Substitutions at the interface between a nanobody and a TIGR04540 family protein

The site considered here, on a TIGR04540 family protein from Bacillales, is a largely helical surface where nonpolar side chains lie among glutamates, lysines and arginine. A binder must shield the former from water without stranding the charges of the latter.

The target, possibly one domain of the protein, has the sequence: MQVKMFYRTQREVGIIINQIVDAYWDEEICEKGLINQITRLYTNNKDRIYKGNEFTTVLKQQCGKRRLEVVERIINMQQTKQSIHK

The starting nanobody has the sequence: QVQLVESGGGLVQPGGSLRLSCAASGSISRVSLFGWYRQAPGKQRELVAHIFGRSYTEYADSVKGRFTISRDNAKNTVYLQMNSLKPEDTAVYYCNEGRGVVGGNFGGNAGGYGSWGQGTQVTVSS

This is the structural model for those sequences.
């Protein structure tokens, strides 16, 4: 699956999140692939994913709790890793 | 809610080994993020290792090659195998099942780094 670096809308990002997470659940990509693609998507599209300390309303509605819990854990892992190397 | 109990700490000589266990119970997601952290007296708590999902691991530079994090999904238990122990490894070791600070609107342990255990002391001394 090819994922663009940047998307125009929250809806487009939500569709891509669903595709990535569903591919992982269907065993089409491995854990490393899931982590890399979600991290790239987040890094380049933060404003479409988060508003303050919460997911955007569009993503909550489009992706649902189970998929966003996966995304949240990946972002937490990456943020924790960055703060420890300082 | 996830409940975490650490065990396996103790006193050991430099060069020795210990295996820490973190027994997890409650509502555990299959796509969980477990971590081992440690805190020495007068220092901030620091990450030692993460395991994401079944097998994706990351390590602090100070423990790479000496420590191994693993999990037994059937027992819901996370391990930290610590080899070639040094006095600098002396700390209280904590297990954590974490969620990010972002996305706290879905309930559960959304603030901070989720659920923590009460810690197990590791002392490496001659």
């Amino acid at each position: 699956m090819q994922v663009k670096m940047f998307y125009r809308t929250q809806r487009e990002v939500g569709i891509i999140i669903n595709q990535i997470v569903d591919a992982y659940w269907d065993e089409e990509i491995c854990e490393k692939g899931l982590i890399n693609q979600i991290t790239r998507l987040y890094t380049n599209n933060k404003d479409r994913i988060y508003k303050g300390n919460e997911f955007t309303t569009v993503l909550k509605q489009q992706c649902g709790k189970r998929r966003l819990e996966v995304v949240e854990r990946i972002i937490n892992m990456q943020q924790t890793k960055q703060s420890i190397h300082k | 809610q996830v409940q975490l109990v650490e065990s396996g700490g103790g006193l050991v000589q430099p060069g020795g080994s210990l295996r820490l266990s973190c027994a997890a119970s409650g509502s555990i997601s299959r796509v969980s993020l477990f971590g081992w952290y440690r805190q020495a007296p007068g220092k901030q708590r620091e990450l030692v290792a993460h395991i994401f999902g079944r097998s994706y691991t990351e390590y602090a530079d100070s423990v790479k090659g000496r420590f191994t994090i693993s999990r037994d999904n059937a027992k819901n238990t996370v391990y930290l195998q610590m080899n070639s122990l040094k006095p600098e490894d002396t700390a209280v070791y904590y297990c954590n099942e974490g969620r990010g600070v972002v996305g706290g609107n879905f309930g559960g342990n959304a603030g901070g780094y989720g659920s923590w255990g009460q810690g197990t002391q590791v002392t490496v001394s001659s």

All structures and binding outcomes described here are computed predictions, not measurements. Numbering is sequential along each chain and follows no antibody scheme. Target residues are identified as such; all others belong to the nanobody. Each candidate derives from the best design so far, the incumbent, and its substitutions are retained only if it scores higher.

1. Gly100→Ala and Gly103→Val, both in CDR3, are together predicted to be deleterious. In the incumbent, Gly100 grazes target Glu72 and Asn76, and Gly103 shares a backbone hydrogen bond with target Asn53. The candidate cannot be placed reliably, perhaps because the loop needs glycine's flexibility at one of these positions.

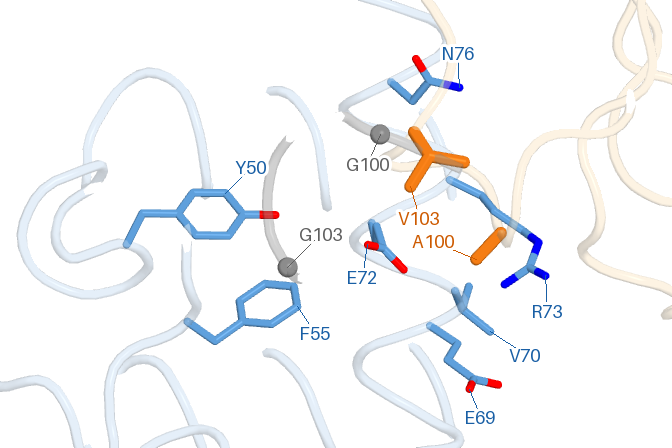
Gly100→Ala and Gly103→Val on the earlier pose near target Tyr50, Glu72 and Asn76, with old side chains gray, new ones orange and target residues blue. Dashes in these pictures mark polar contacts in a single prediction; only those that persist from model to model count as bonds in the text.

2. Gly53→Leu with Arg99→Phe is predicted to be neutral, and the starting design stays. Leu53 in CDR2 meets target Tyr24 and Glu31, while Phe99 rests on target Thr80 and removes a positive charge near target Arg73. Phe52 loses contact with target Leu34, which may offset these gains.

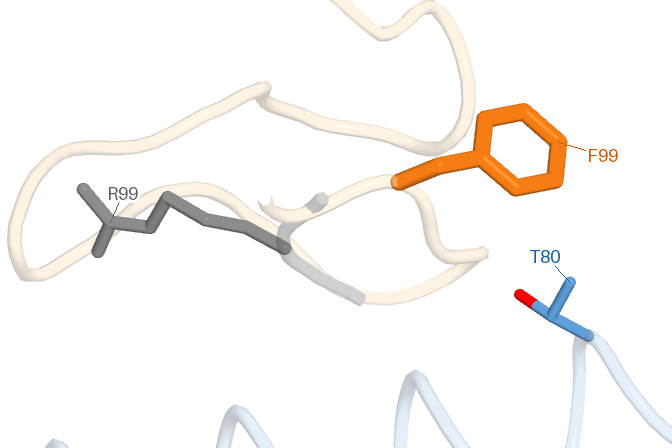
Arg99→Phe beside target Thr80, with the old binder laid onto the new pose.

3. Ser32→Tyr, Val101→Gly and Phe106→Thr give a candidate that scores below the incumbent. Ser32 and Val101 make only marginal contact, whereas Phe106 lies against target Phe55, Lys60, Lys65 and Leu68. No dependable pose emerges; either the lost ring or the added bulk at position 32 could contribute.

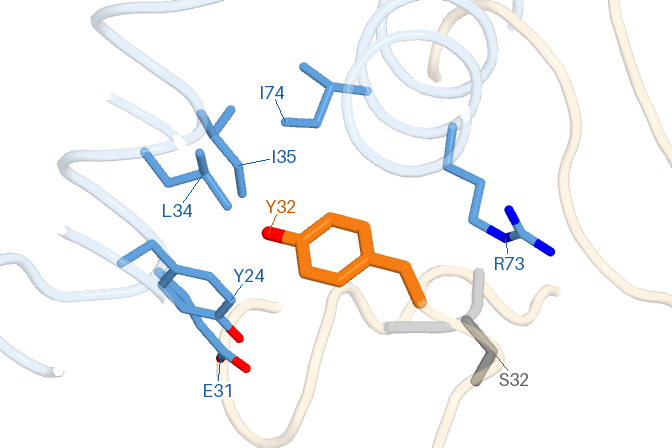
Ser32→Tyr on the earlier pose, near target Tyr24, Arg73 and Ile74.

4. For Leu33→Met, Arg54→Tyr and Gly100→Ala, the predicted effect is strongly negative. Leu33 in CDR1 fits against target Arg73, Asn76 and Met77, and the Arg54 backbone hydrogen-bonds to target Glu31. Flexible methionine may fit less well than branched leucine, but the new pose is uncertain and the three effects are inseparable.

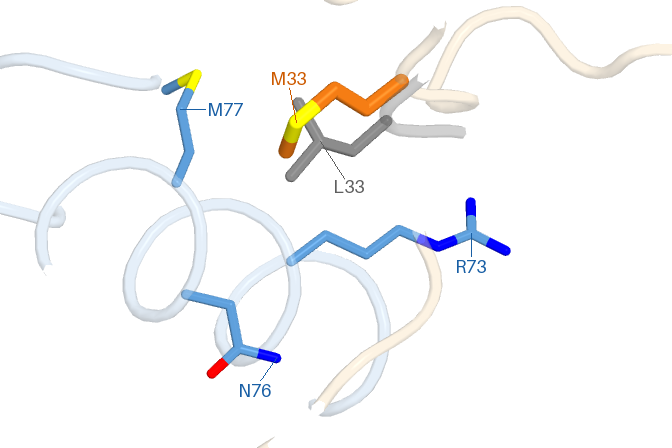
Leu33→Met beside target Arg73, Asn76 and Met77.

5. Ser32→Ala with Phe52→Val scores far below the incumbent. Phe52 in CDR2 covers a hydrophobic patch formed by target Leu34, Ile35, Ile74 and Met77. Valine is probably too short to span it, and the candidate finds no convincing placement, although Ala32 may share responsibility.

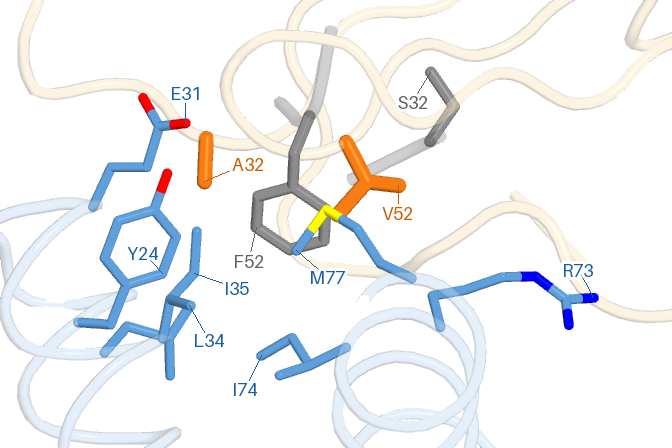
Phe52→Val and Ser32→Ala near target Leu34, Ile35, Arg73, Ile74 and Met77.

6. With Gly53→Asn, Glu58→Leu and Glu97→Ser, predicted binding is much weaker. Glu58 forms a salt bridge with target Lys81, as does Glu97 with target Arg73. Neither replacement can pair with a positive charge in this way, a plausible reason why the complex becomes poorly defined.

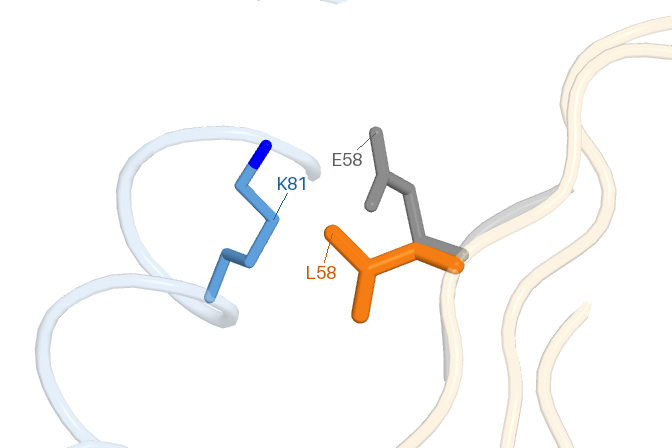
Glu58→Leu on the earlier pose, beside target Lys81.

7. Tyr56→Asp with Gly100→Leu is far inferior by the score. Tyr56 lies across target Lys32, Ile35 and Met77, its backbone bonded to target Glu31. Aspartate would give up that aromatic surface and bring negative charge near the glutamate, while Leu100 might strain CDR3. No reliable pose distinguishes these explanations.

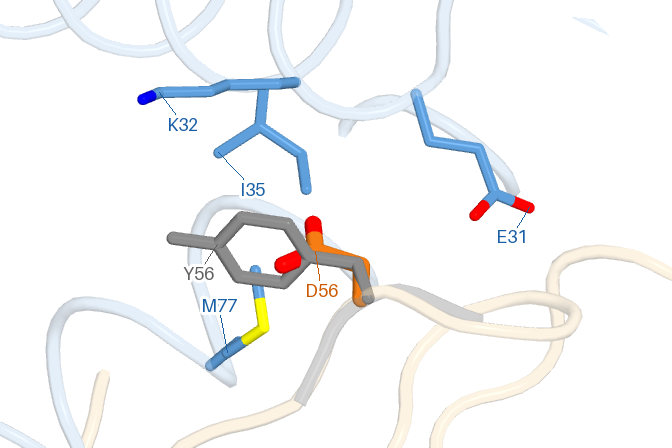
Tyr56→Asp on the earlier pose, among target Glu31, Lys32, Ile35 and Met77.

8. Val102→Ile is predicted to be beneficial and is carried forward. Valine touches target Tyr50; isoleucine, one carbon larger, also reaches target Phe55. The broader nonpolar contact appears to outweigh Phe106 leaving target Leu68 and Arg30 approaching the like charge of target Arg66.

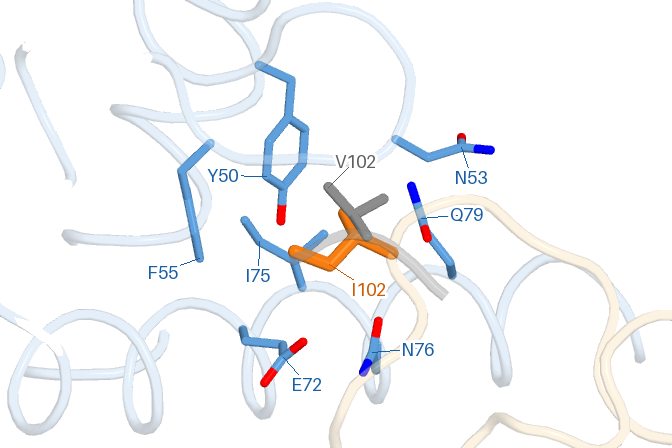
Val102→Ile near target Tyr50 and Phe55.

9. Phe52→Asp with Phe106→Asn is predicted to be highly deleterious. Phe106 has no stable contact in this incumbent, so the likelier cause is a carboxylate replacing the ring on target Leu34, Ile35, Ile74 and Met77. Burying charge there would be costly, and the candidate's position is unresolved.

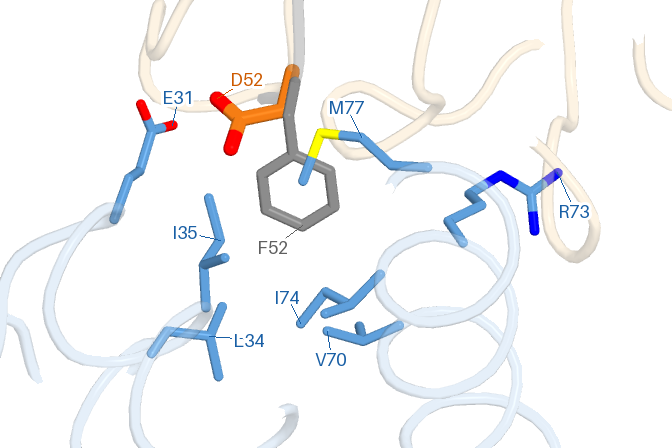
Phe52→Asp on the earlier pose, facing target Leu34, Ile35, Ile74 and Met77.

10. Ser55→His, Gly98→Tyr and Arg99→Thr score above the incumbent, and all are retained. Where glycine offers almost nothing, Tyr98 lies along target Glu72, Arg73 and Asn76 and hydrogen-bonds to the glutamate. His55 keeps only the backbone bond to target Glu31. Thr99 removes a like charge near target Arg73 and bonds to it through the backbone. Elsewhere, Arg30 engages target Tyr24 and the Glu97 salt bridge disappears. The tyrosine plausibly helps, but its contribution is not isolated here.

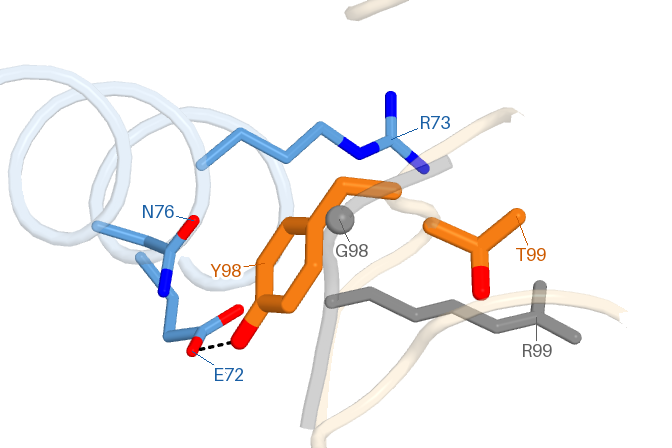
Gly98→Tyr and Arg99→Thr beside target Glu72, Arg73 and Asn76.

11. Tyr98→Pro has a large negative predicted effect. Proline makes a backbone hydrogen bond to target Arg73 but lacks the tyrosine's packing and its bond to target Glu72, and Arg30 releases target Tyr24. This single substitution supports a role for Tyr98, although proline may also distort the loop.

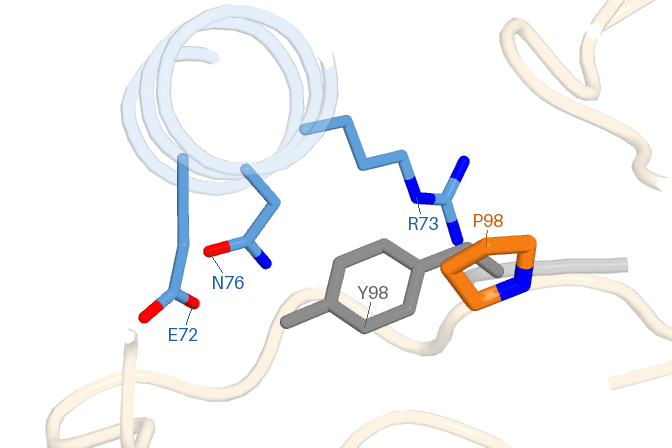
Tyr98→Pro beside target Glu72, Arg73 and Asn76.

12. Tyr98→Ala with Ile102→Phe scores far below the incumbent. Ile102 has no persistent contact at this stage, and Phe102 reaches target Lys60, Lys65 and Leu68 in a shifted pose. Neither this nor the restored Glu97 salt bridge appears to compensate for losing the Tyr98 ring and the hold of Arg30 on target Tyr24.

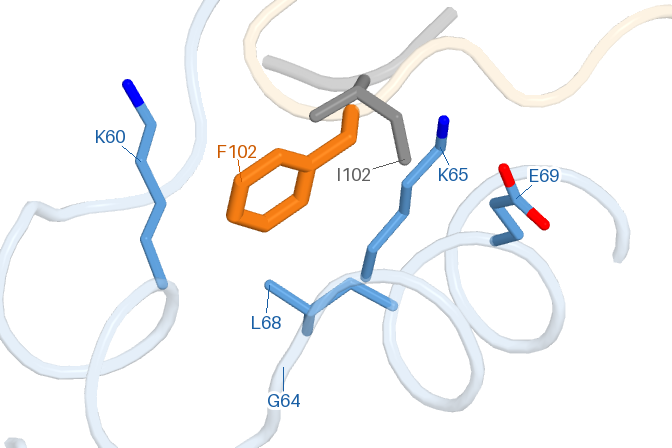
Ile102→Phe near target Lys60, Lys65 and Leu68.

13. With Leu33→Ser and Gly100→Ala, predicted binding is far weaker. Small, polar serine is unlikely to reproduce leucine's packing against target Arg73 and Met77, and no trustworthy pose results. Ala100 also occurs in two earlier inferior candidates, so the loss cannot be assigned to position 33 alone.

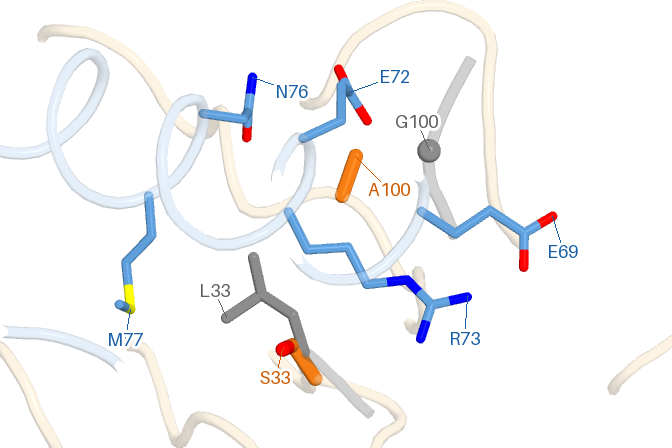
Leu33→Ser and Gly100→Ala on the earlier pose, near target Glu72, Arg73 and Met77.

14. Gly53→Phe with Tyr56→Ile is predicted to be strongly deleterious. Unlike glycine, Phe53 contacts a broad area including target Tyr24, Leu34 and Ile74. However, the pose shifts, Arg30 leaves target Tyr24, and Ile56 touches only target Glu31, abandoning target Lys32, Ile35 and Met77. The new ring may gain its contacts by displacing a more favorable arrangement.

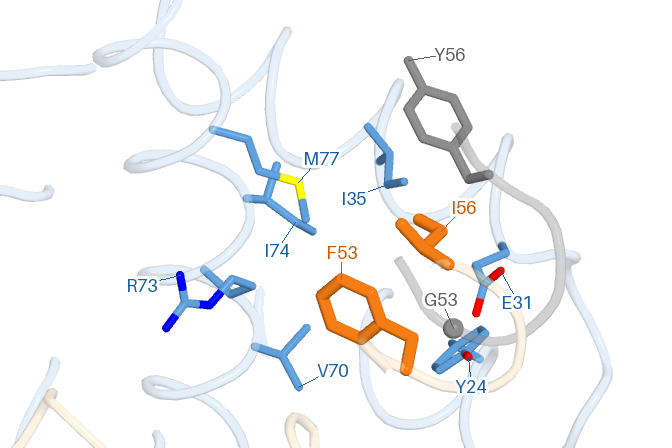
Gly53→Phe and Tyr56→Ile near target Tyr24, Glu31, Ile35 and Ile74.

15. Arg30→Tyr with Thr99→Asp is far inferior by the score. Arg30 hydrogen-bonds to the backbone of target Tyr24 and Trp25 and lies against target Glu27. Tyrosine is a poor mimic of its guanidinium group, and Asp99 would add negative charge in the vicinity of target Glu72. Without a well-defined pose, both explanations remain tentative.

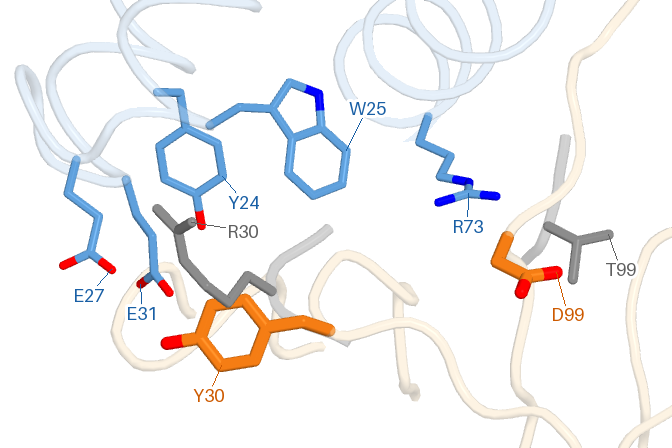
Arg30→Tyr and Thr99→Asp on the earlier pose, near target Tyr24, Trp25, Glu27 and Arg73.

16. For Gly53→Asn with Tyr98→Trp, the predicted effect is large and negative. Asn53 gains hydrogen bonds to target Tyr24 and Glu31, and Trp98 covers the same residues as tyrosine without bonding to target Glu72. Arg30 again loses target Tyr24, which may matter more than these local changes.

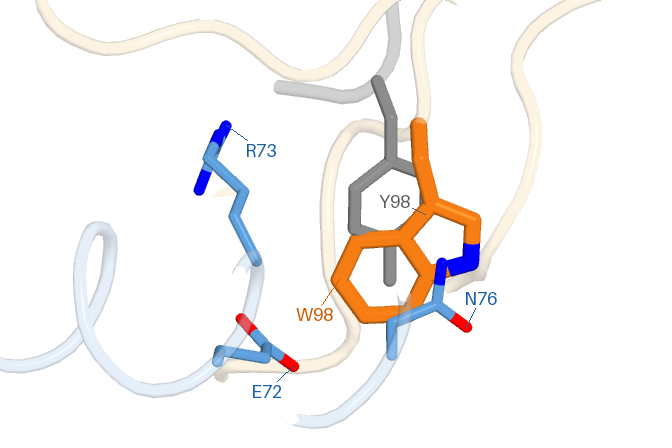
Tyr98→Trp beside target Glu72, Arg73 and Asn76.

17. Thr99→Arg with Asn109→Asp is superior by the score and becomes the incumbent. The restored arginine keeps the backbone bond to target Arg73, and neither residue at position 109 makes lasting contact, so these sites do not explain the gain. It may be indirect: Ile102 now meets target Phe55 and Leu68, and its backbone bonds to target Glu72.

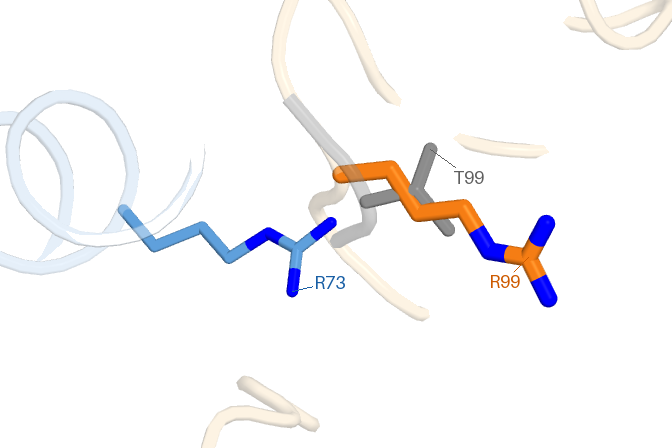
Thr99→Arg beside target Arg73.

18. Tyr98→Asn with Gly103→Ala scores far below the incumbent. Asn98 only brushes target Arg73 and Asn76, where tyrosine lies closely. Ala103 gains contact with target Asn53 and Glu54, but the pose moves and Ile102 leaves target Leu68 and Glu69, consistent with Tyr98 helping to position CDR3.

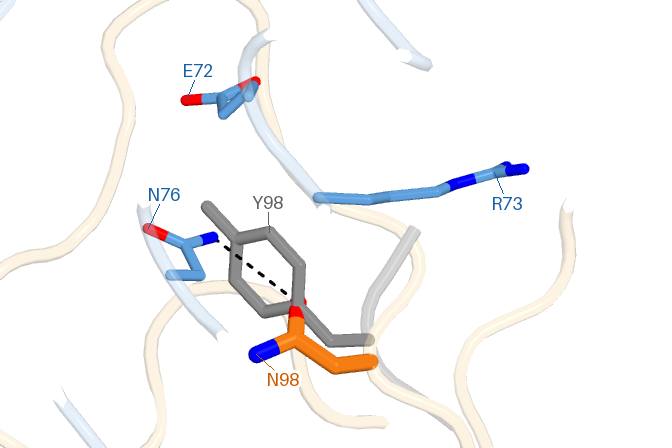
Tyr98→Asn beside target Glu72, Arg73 and Asn76.

Candidate 17 is the best design overall, scoring far above the start with a confidently predicted interface. Its net substitutions are Ser55→His, Gly98→Tyr, Val102→Ile and Asn109→Asp.

Its sequence is: QVQLVESGGGLVQPGGSLRLSCAASGSISRVSLFGWYRQAPGKQRELVAHIFGRHYTEYADSVKGRFTISRDNAKNTVYLQMNSLKPEDTAVYYCNEYRGVIGGNFGGDAGGYGSWGQGTQVTVSS

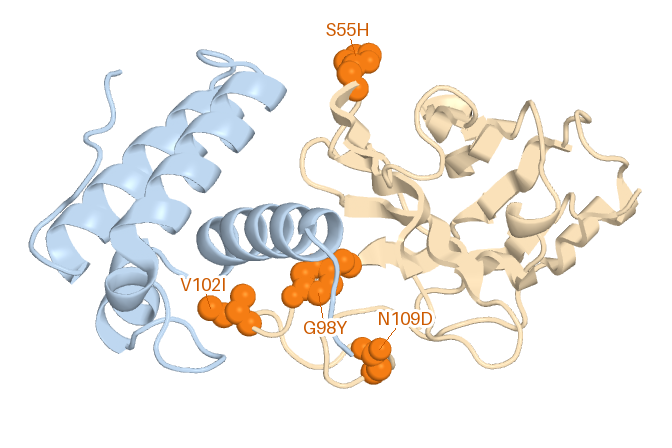
The final complex, with the target pale blue, the binder pale orange and side chains that differ from the start as orange spheres.

The predictions favor a nonpolar core: Phe52 on target Leu34, Ile35, Ile74 and Met77, flanked by aromatic Tyr56 and aliphatic Leu33. In CDR3 they favor tyrosine at 98, along target Glu72, Arg73 and Asn76, and isoleucine at 102, near target Phe55 and Leu68; only these two preferences rest on single substitutions. Polar contacts complete the favored interface, joining Arg30 to target Tyr24, the CDR2 backbone to target Glu31, and Glu58 to target Lys81. The predictions disfavor shrinking or charging the core residues and replacing Tyr98, and every candidate that replaces Gly100 scores lower, though always with other substitutions present. New contacts are not favored when they come at the cost of a shifted pose and the loss of these interactions.